# Mutating a nanobody against a Bacillaceae ferredoxin-type protein

The most distinctive residue at this site is an aspartate on a target loop, which the starting nanobody (VHH) enclosed between two aromatic side chains and a serine. The target is a 2Fe-2S ferredoxin-type domain-containing protein from Bacillaceae.

Target sequence: MAHVIFIGENDRTYTIHIKEGHTILRAARQGHVPLRHKCGGRASCTTCKVNIADQSQISEPNHKEHYKLGDANISSGMRLSCQTKVYGHVTAHIPQDPYRARINALLKQQQEDH

Starting nanobody: QVQLVESGGGLVQAGGSLRLSCAASGRTSSISSMAWFRQAPGKEREFVAAVYSNGVIYYADSVKGRFTISRDNAKNTVFLQMNSLKPEDTAVYYCAALVFYRSGRGYRARSYWGQGTQVTVSS

Folding the sequences together gives this model.
């Protein structure tokens, strides 16, 4: 049995148990974790990105991940959740939505100026 | 091959501070990210903080605002500044390094771990 701990925005932590060999995206869908996946897991987009610091219990980056993410993102620990299979305990960090990140940064700057 | 050595643990009173260090040696040019995990007695190892090679940093919610991870690129060293320590922070703290190798046209990933350093916070 494998499990995925998701750490998302707003201090939300999700712990999802799944069968070994299933993807991180499948875990997120099973647990209703808010993780974007515009292409439905076909690896035709990059919206299902996650950062993973300990990759010892997951599948190696595959060809689709290399093509879509590029060397820099892969080597920085980024994975496509739809392509990443889980075989043990893994912690996956859900990146902040770029649009929401910009809004939050503007609000924080406004607060600090006052 | 990468070796990691943690240091800076010890006994401290609640509210106090400690600074952990993790020095990497060996084939350090292939390290993509460094992270801290911790394990308290009877509990599973849990994530504490990570710094990725693209500069992105993540913290566990339980330590956010109190702990700061930083990296000295010149010395392949990562630090964990721990402030406002609580008895709940008592654990063995482990440094981890994520290393990627090119194999043909793909990548292979490997995680390396240090031996751990004990942090004990008394009330």
């Amino acid at each position: 049995m494998a499990h995925v701990i998701f750490i998302g925005e707003n201090d939300r932590t999700y712990t999802i148990h799944i069968k070994e060999g299933h993807t991180i995206l499948r875990a997120a869908r099973q647990g209703h974790v808010p993780l974007r996946h515009k292409c439905g897991g076909r690896a035709s987009c990059t919206t299902c990105k996650v950062n993973i610091a300990d990759q010892s219990q997951i599948s190696e980056p595959n060809h689709k991940e290399h093509y879509k993410l590029g060397d820099a993102n892969i080597s920085s620990g980024m994975r496509l959740s739809c392509q990443t299979k889980v075989y043990g305990h893994v912690t996956a960090h859900i990146p902040q939505d770029p649009y929401r990140a910009r809004i939050n940064a503007l609000l924080k700057q406004q607060q600090e100026d006052h | 091959q990468v070796q990691l050595v943690e240091s800076g643990g010890g006994l401290v009173q609640a509210g106090g501070s400690l600074r952990l260090s993790c020095a990497a040696s060996g084939r350090t040019s292939s390290i993509s990210s460094m992270a801290w995990f911790r394990q308290a007695p009877g509990k599973e190892r849990e994530f504490v903080a990570a710094v990725y090679s693209n500069g992105v940093i993540y913290y566990a919610d339980s330590v956010k605002g109190r702990f700061t991870i930083s990296r000295d690129n010149a010395k392949n060293t990562v630090f964990l500044q721990m402030n406002s320590l609580k008895p709940e922070d008592t654990a063995v703290y482990y440094c981890a390094a994520l290393v990627f190798y090119r194999s043909g046209r793909g990548y292979r990933a490997r995680s390396y771990w240090g031996q751990g350093t004990q942090v004990t916070v008394s009330s």

All structures and binding effects here are computed estimates that only experiments could confirm. Numbering is sequential along each chain, not by an antibody scheme.

That aspartate is the target's Asp54, and its neighbors were the binder's Phe37, Trp113 and Ser111. The nanobody's CDR2 and framework covered target strands carrying Ile7, Asn51 and His93, while CDR3 reached the helical stretch from Asp71 to Ser75. Each design below mutated the best binder so far, which I call the reference.

## F100P

The binder's Phe100, in CDR3, rested against the target's Ile74 and Ser75. Per the model, F100P moved binding neither up nor down. Proline kept only the Ser75 contact, and a few contacts elsewhere disappeared, so the aromatic ring seemed dispensable. The starting design remained the reference.

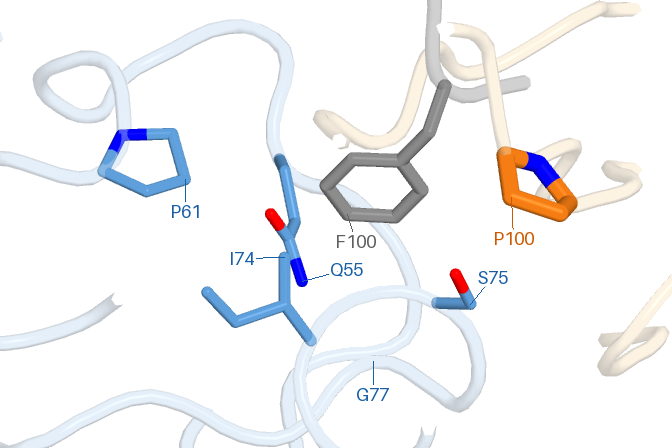
F100P near target Ile74 and Ser75, with the old side chain gray, the new one orange and target residues blue. The close-ups each come from a single predicted structure, whose polar contacts are dashed; some don't hold up in repeat predictions, and the text doesn't count them.

## Y52Q

The binder's Tyr52, in CDR2, lay against the target's Asn51, Ile52, Ala53 and Gly77, hydrogen bonding to His93 and the backbone of Ile52 and Ala53. Our model estimated that Y52Q greatly diminished binding. No reliable complex emerged. Glutamine can hydrogen bond, but probably could not replace the ring's broad packing surface.

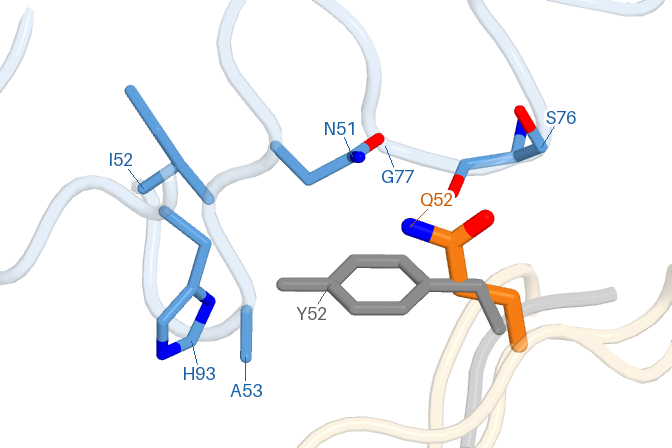
Y52Q overlaid on the reference pose, near target Asn51, Ile52, Ala53 and His93.

## S111K

The binder's Ser111, in CDR3, hydrogen bonded to the target's Asp54 and the backbone of Gln55. The model suggested that S111K left affinity far lower than before, with no dependable pose. Lysine looks like a natural partner for aspartate, but was probably too long for this close approach.

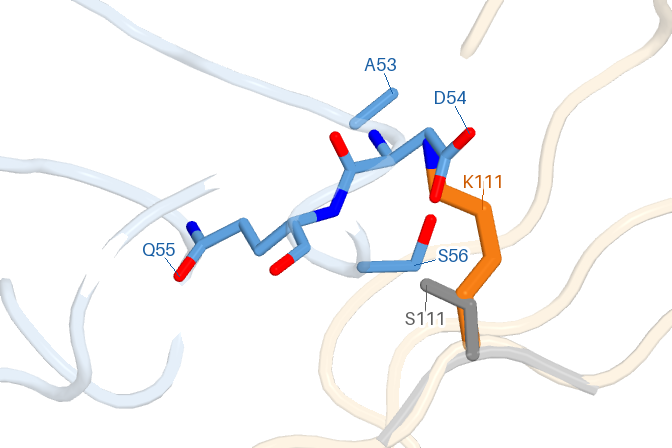
S111K overlaid on the reference pose, beside target Asp54 and Gln55.

## Y52L

This mutation put leucine where the binder's Tyr52 met the target's Asn51 to Ala53 and His93. My read on the Y52L prediction: probably a large loss in affinity. The model could not place the binder confidently. Hydrophobicity alone seemed insufficient, since leucine lacks both the flat ring and the hydroxyl.

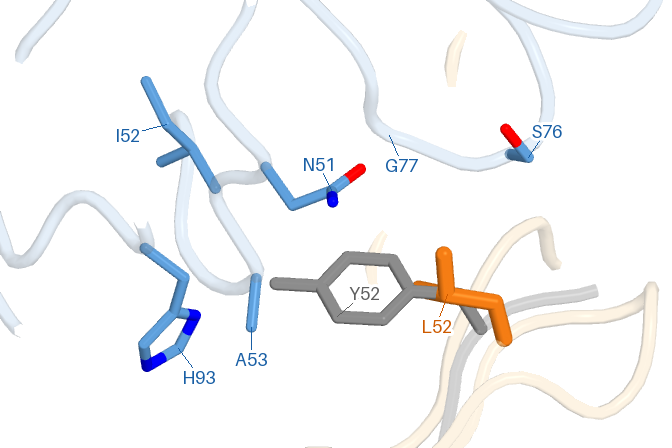
Y52L overlaid on the reference pose, near target Asn51, Ile52, Ala53 and His93.

## Y52F and Y58Q

Here the binder's Tyr52 lost its hydroxyl, and glutamine replaced Tyr58, a CDR2 residue that hydrogen bonded to the target's Asn51 and leaned on Asn51 and His93. Next to the reference, this variant was predicted to bind worse.

Phe52 still covered target residues 51 to 53 but made no hydrogen bonds. Gln58 touched and hydrogen bonded to the target's His93, leaving Asn51. The ring at 52 may have preserved the pose, though either mutation could have caused the loss.

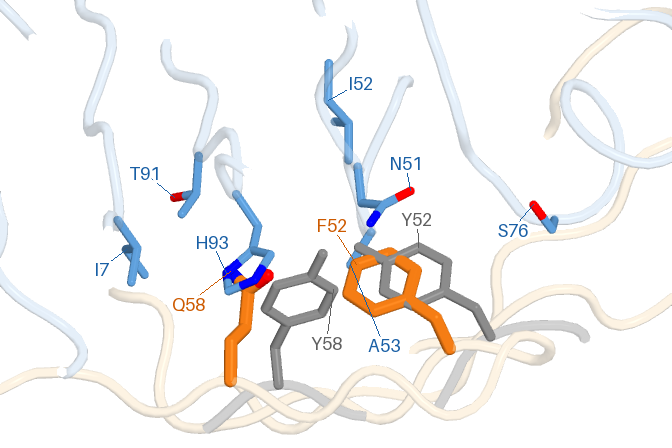
Y52F and Y58Q near target Asn51, Ile52, Ala53 and His93.

## S32Y and Y58H

The binder's Ser32, in CDR1, touched the target's Ser75 and hydrogen bonded to its backbone, while Tyr58 sat on the target's Asn51 and His93. Predicted binding after S32Y and Y58H deteriorated sharply, and the pose became uncertain. Tyrosine may have crowded the helix at Ser75, but the histidine could also have contributed.

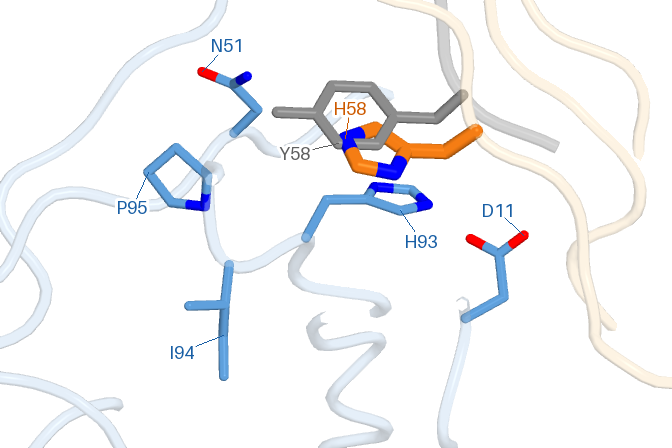
Y58H near target Asn51 and His93.

## S111I

Isoleucine replaced the binder's Ser111, the hydrogen bond partner of the target's Asp54 and Gln55. Per the model, binding moved steeply downward, leaving no trustworthy complex. A branched hydrocarbon cannot supply those bonds and may have buried polar target groups without a partner.

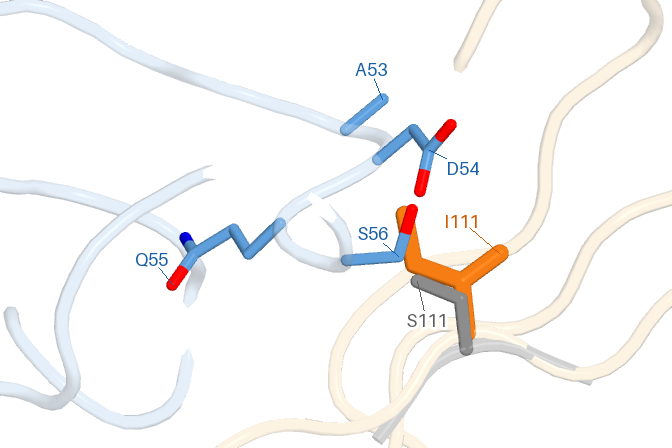
S111I overlaid on the reference pose, beside target Asp54 and Gln55.

## S32T and S111G

This design changed two binder serines, Ser32 against the target's Ser75 and Ser111 against its Asp54 and Gln55. Our model estimated that the pair diminished binding, and it gave no confident placement. Glycine removes a hydrogen bonding side chain and threonine adds a methyl at a close contact, so either could have been responsible.

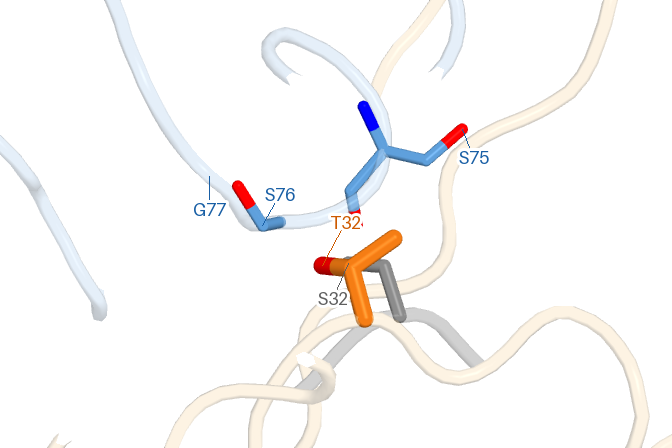
S32T near target Ser75, Ser76 and Gly77.

## A109E

The binder's Ala109, in CDR3, hydrogen bonded through its backbone to the target's Glu60. The model suggested that A109E left affinity much lower than before. With no reliable pose, I can only infer that the longer side chain crowded this spot, perhaps also repelling Glu60.

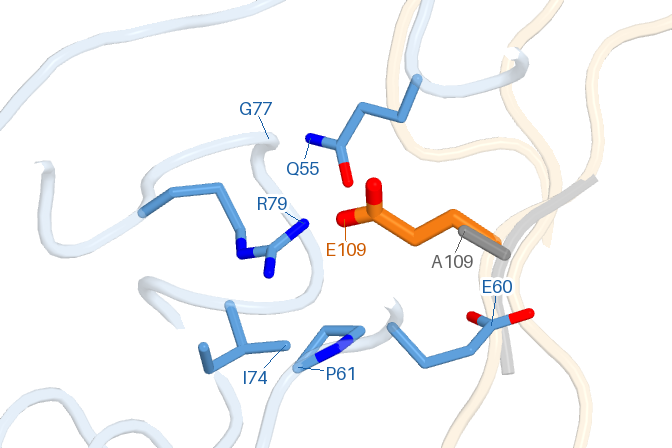
A109E overlaid on the reference pose, near target Gln55, Glu60 and Arg79.

## Y52M and R108W

Methionine replaced the binder's Tyr52 over the target's Asn51 to Ala53, and tryptophan replaced CDR3's Arg108, which only grazed the target's Glu60. My read on the prediction: probably a major loss in affinity. No convincing complex formed. That matched the other nonaromatic replacements at 52, so it said little about Trp108 itself.

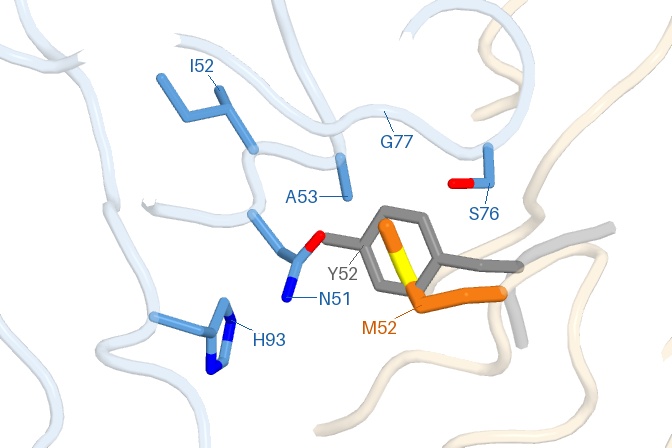
Y52M near target Asn51, Ile52, Ala53 and His93.

## Y58N and S111N

Asparagine replaced both the binder's Tyr58, on the target's Asn51 and His93, and Ser111, at the target's Asp54 and Gln55. This variant was predicted to bind better and became the reference.

Asn111 lay against the target's Asp54 and hydrogen bonded to the backbone of both Ala53 and Gln55. Asn58 kept only the His93 contact, while the binder's Tyr52 lost its bonds to target Ile52 and His93 and its contact with Gly77. A compact amide bridging two backbone sites is an appealing explanation, but neither mutation was tested alone.

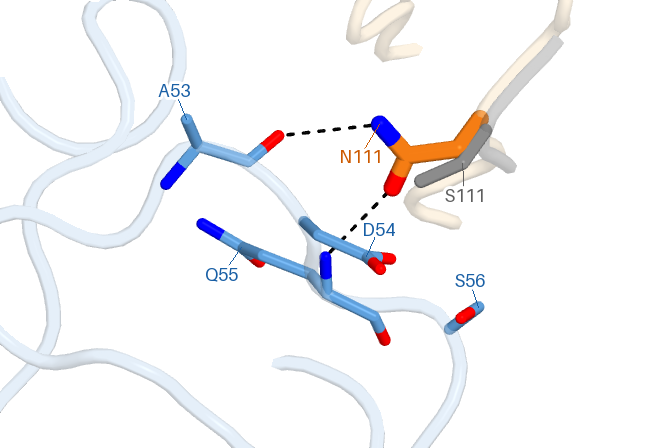
S111N beside target Ala53, Asp54 and Gln55.

## L98W

The binder's Leu98, in CDR3, rested on the target's Gln55 in the new reference. Predicted binding after L98W deteriorated severely, with no well-defined pose. The bulky indole probably did not fit against the target loop.

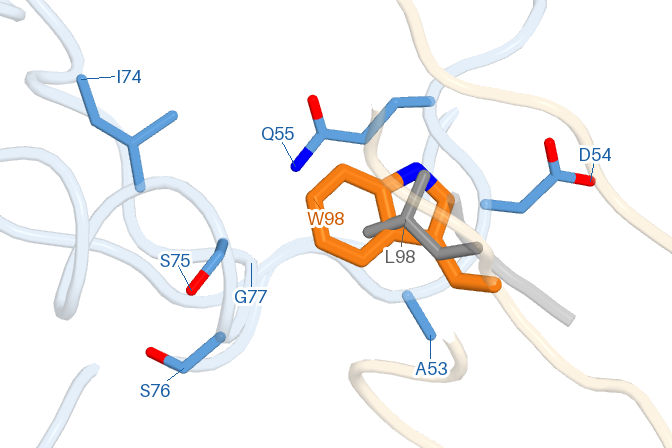
L98W near target Ala53, Asp54 and Gln55.

## F100L

The binder's Phe100 now touched the target's Pro61, Ile74 and Ser75. Per the model, F100L moved binding upward, and this design became the reference.

Leucine kept the Ile74 and Ser75 contacts, and the binder's Tyr107 took over at the target's Pro61. A smaller hydrophobic side chain may have let CDR3 settle more comfortably. Proline had also been tolerated here but lost Ile74, which may explain why it brought no gain.

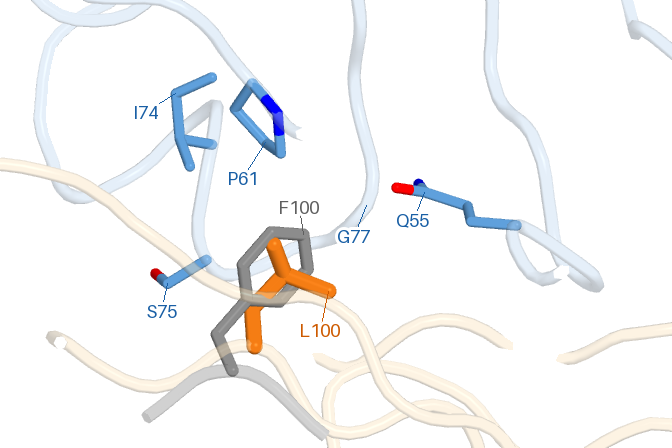
F100L near target Pro61, Ile74 and Ser75.

## R108H and N111R

The binder's Arg108 lay against the target's Glu60, and Asn111 bridged the target backbone on either side of Asp54. Our model estimated that R108H with N111R drastically diminished binding, and the placement was unreliable. Arginine at 111 echoed the earlier lysine, again suggesting excess length, although His108 may have shared the blame.

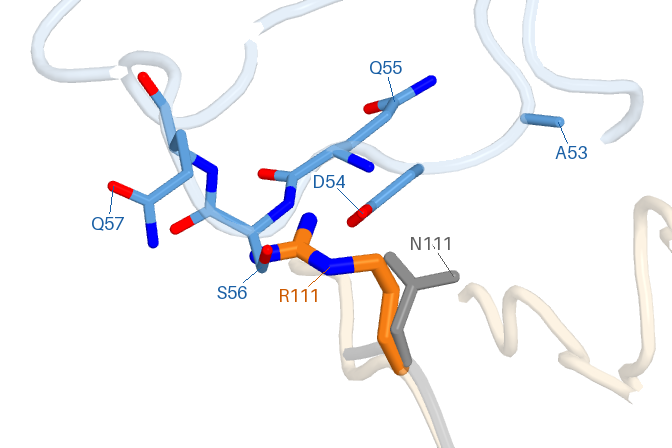
N111R overlaid on the reference pose, beside target Ala53, Asp54 and Gln55.

## S32E and A109L

The binder's Ser32 hydrogen bonded to the target's Ser75 backbone and touched Ser76, while Ala109 touched the target's Gln55 and kept its backbone bond to Glu60. The model suggested that S32E with A109L left affinity far lower, without a credible pose. Both mutations enlarged small residues at close contacts, so crowding was plausible at either.

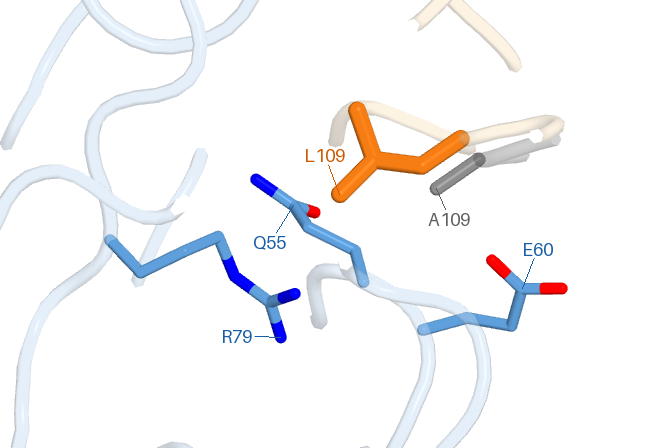
A109L overlaid on the reference pose, near target Gln55, Glu60 and Arg79.

## N54L and L98E

The binder's Asn54, in CDR2, touched the target's Ser76, and Leu98 touched the target's Gln55. My read on the prediction for N54L with L98E: probably a steep drop in affinity. The model found no stable arrangement. Glutamate would bring negative charge near the target's Asp54, and leucine would face a polar serine, but the two effects could not be separated.

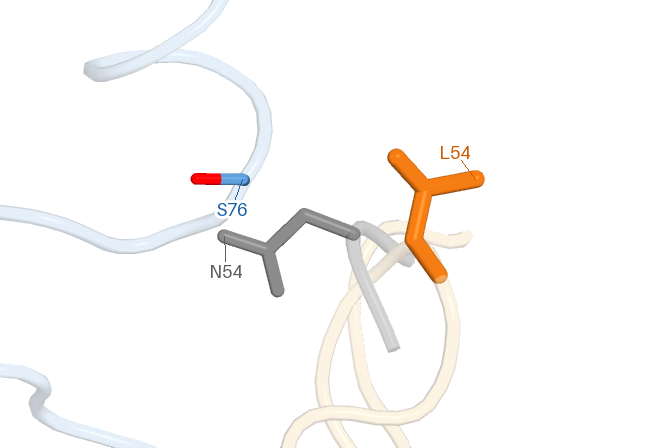
N54L overlaid on the reference pose, beside target Ser76.

## S33A

The binder's Ser33, in CDR1, only brushed the target's Ala53. Next to the reference, the S33A variant was predicted to bind better, so it was carried forward.

Alanine made no consistent target contact, but the binder's Tyr52 regained its hydrogen bond to the target's His93. The benefit was probably indirect, perhaps through better positioning of that tyrosine.

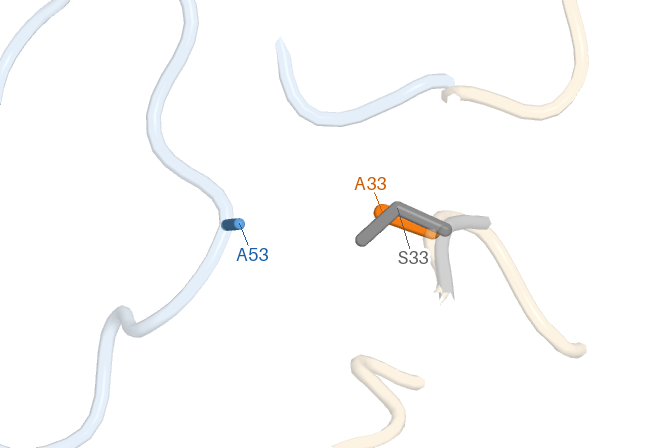
S33A near target Ala53.

## Y52H

The binder's Tyr52 still covered the target's Asn51 to Ala53, hydrogen bonding to His93 and the Ala53 backbone. Predicted binding after Y52H deteriorated markedly.

The pose shifted, and His52 had no consistent target contact. The binder's Phe47, Lys64 and Leu100 also lost their contacts with the target's His93, Asp11 and Ile74, respectively. A smaller, more polar ring apparently could not anchor this arrangement.

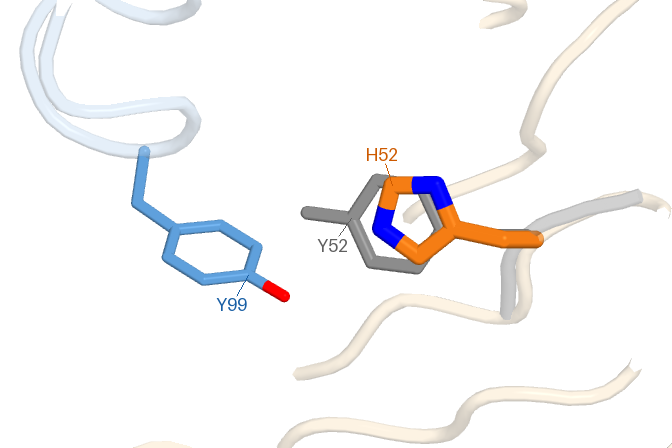
Y52H near target Tyr99, with the previous binder overlaid on the new pose.

## What this target wants from a binder

The best design combined S33A, Y58N, F100L and S111N. It was predicted to bind far better than the start, with a confidently modelled interface.

Final nanobody: QVQLVESGGGLVQAGGSLRLSCAASGRTSSISAMAWFRQAPGKEREFVAAVYSNGVINYADSVKGRFTISRDNAKNTVFLQMNSLKPEDTAVYYCAALVLYRSGRGYRARNYWGQGTQVTVSS

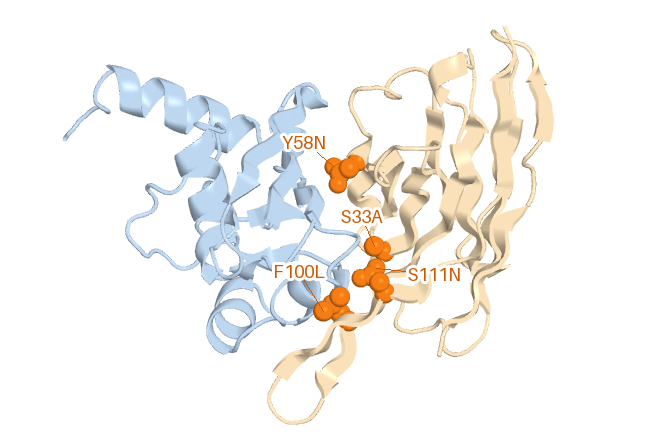
The whole final complex, with the target pale blue, the binder pale orange and side chains that differ from the start as orange spheres.

The predictions favor tyrosine at binder position 52, covering the target's Asn51 to Ala53 and hydrogen bonding to its backbone and His93. Around the target's Asp54, they favor a compact polar residue at 111, with asparagine accompanied by Asn58 in the best design. Leucine suited both 98, against the target's Ala53 and Gln55, and 100, against its Ile74 and Ser75. Small residues were preferred at 32, 33 and 109, although position 32 was only changed in pairs.

Several unmutated binder residues completed the modelled interface. Phe37 and Trp113 flanked the target's Asp54, Phe47 covered its strands, and Tyr107 lay on its Pro61, His66 and Ile74. Lys64 and Arg102 formed salt bridges with the target's Asp11 and Asp71, respectively.

The predictions argue against replacing Tyr52, putting long basic or branched hydrophobic side chains at 111, and adding bulk or negative charge at 98 or 109. Near the target's Asp54, a close fit to the backbone appeared to matter more than an opposite charge.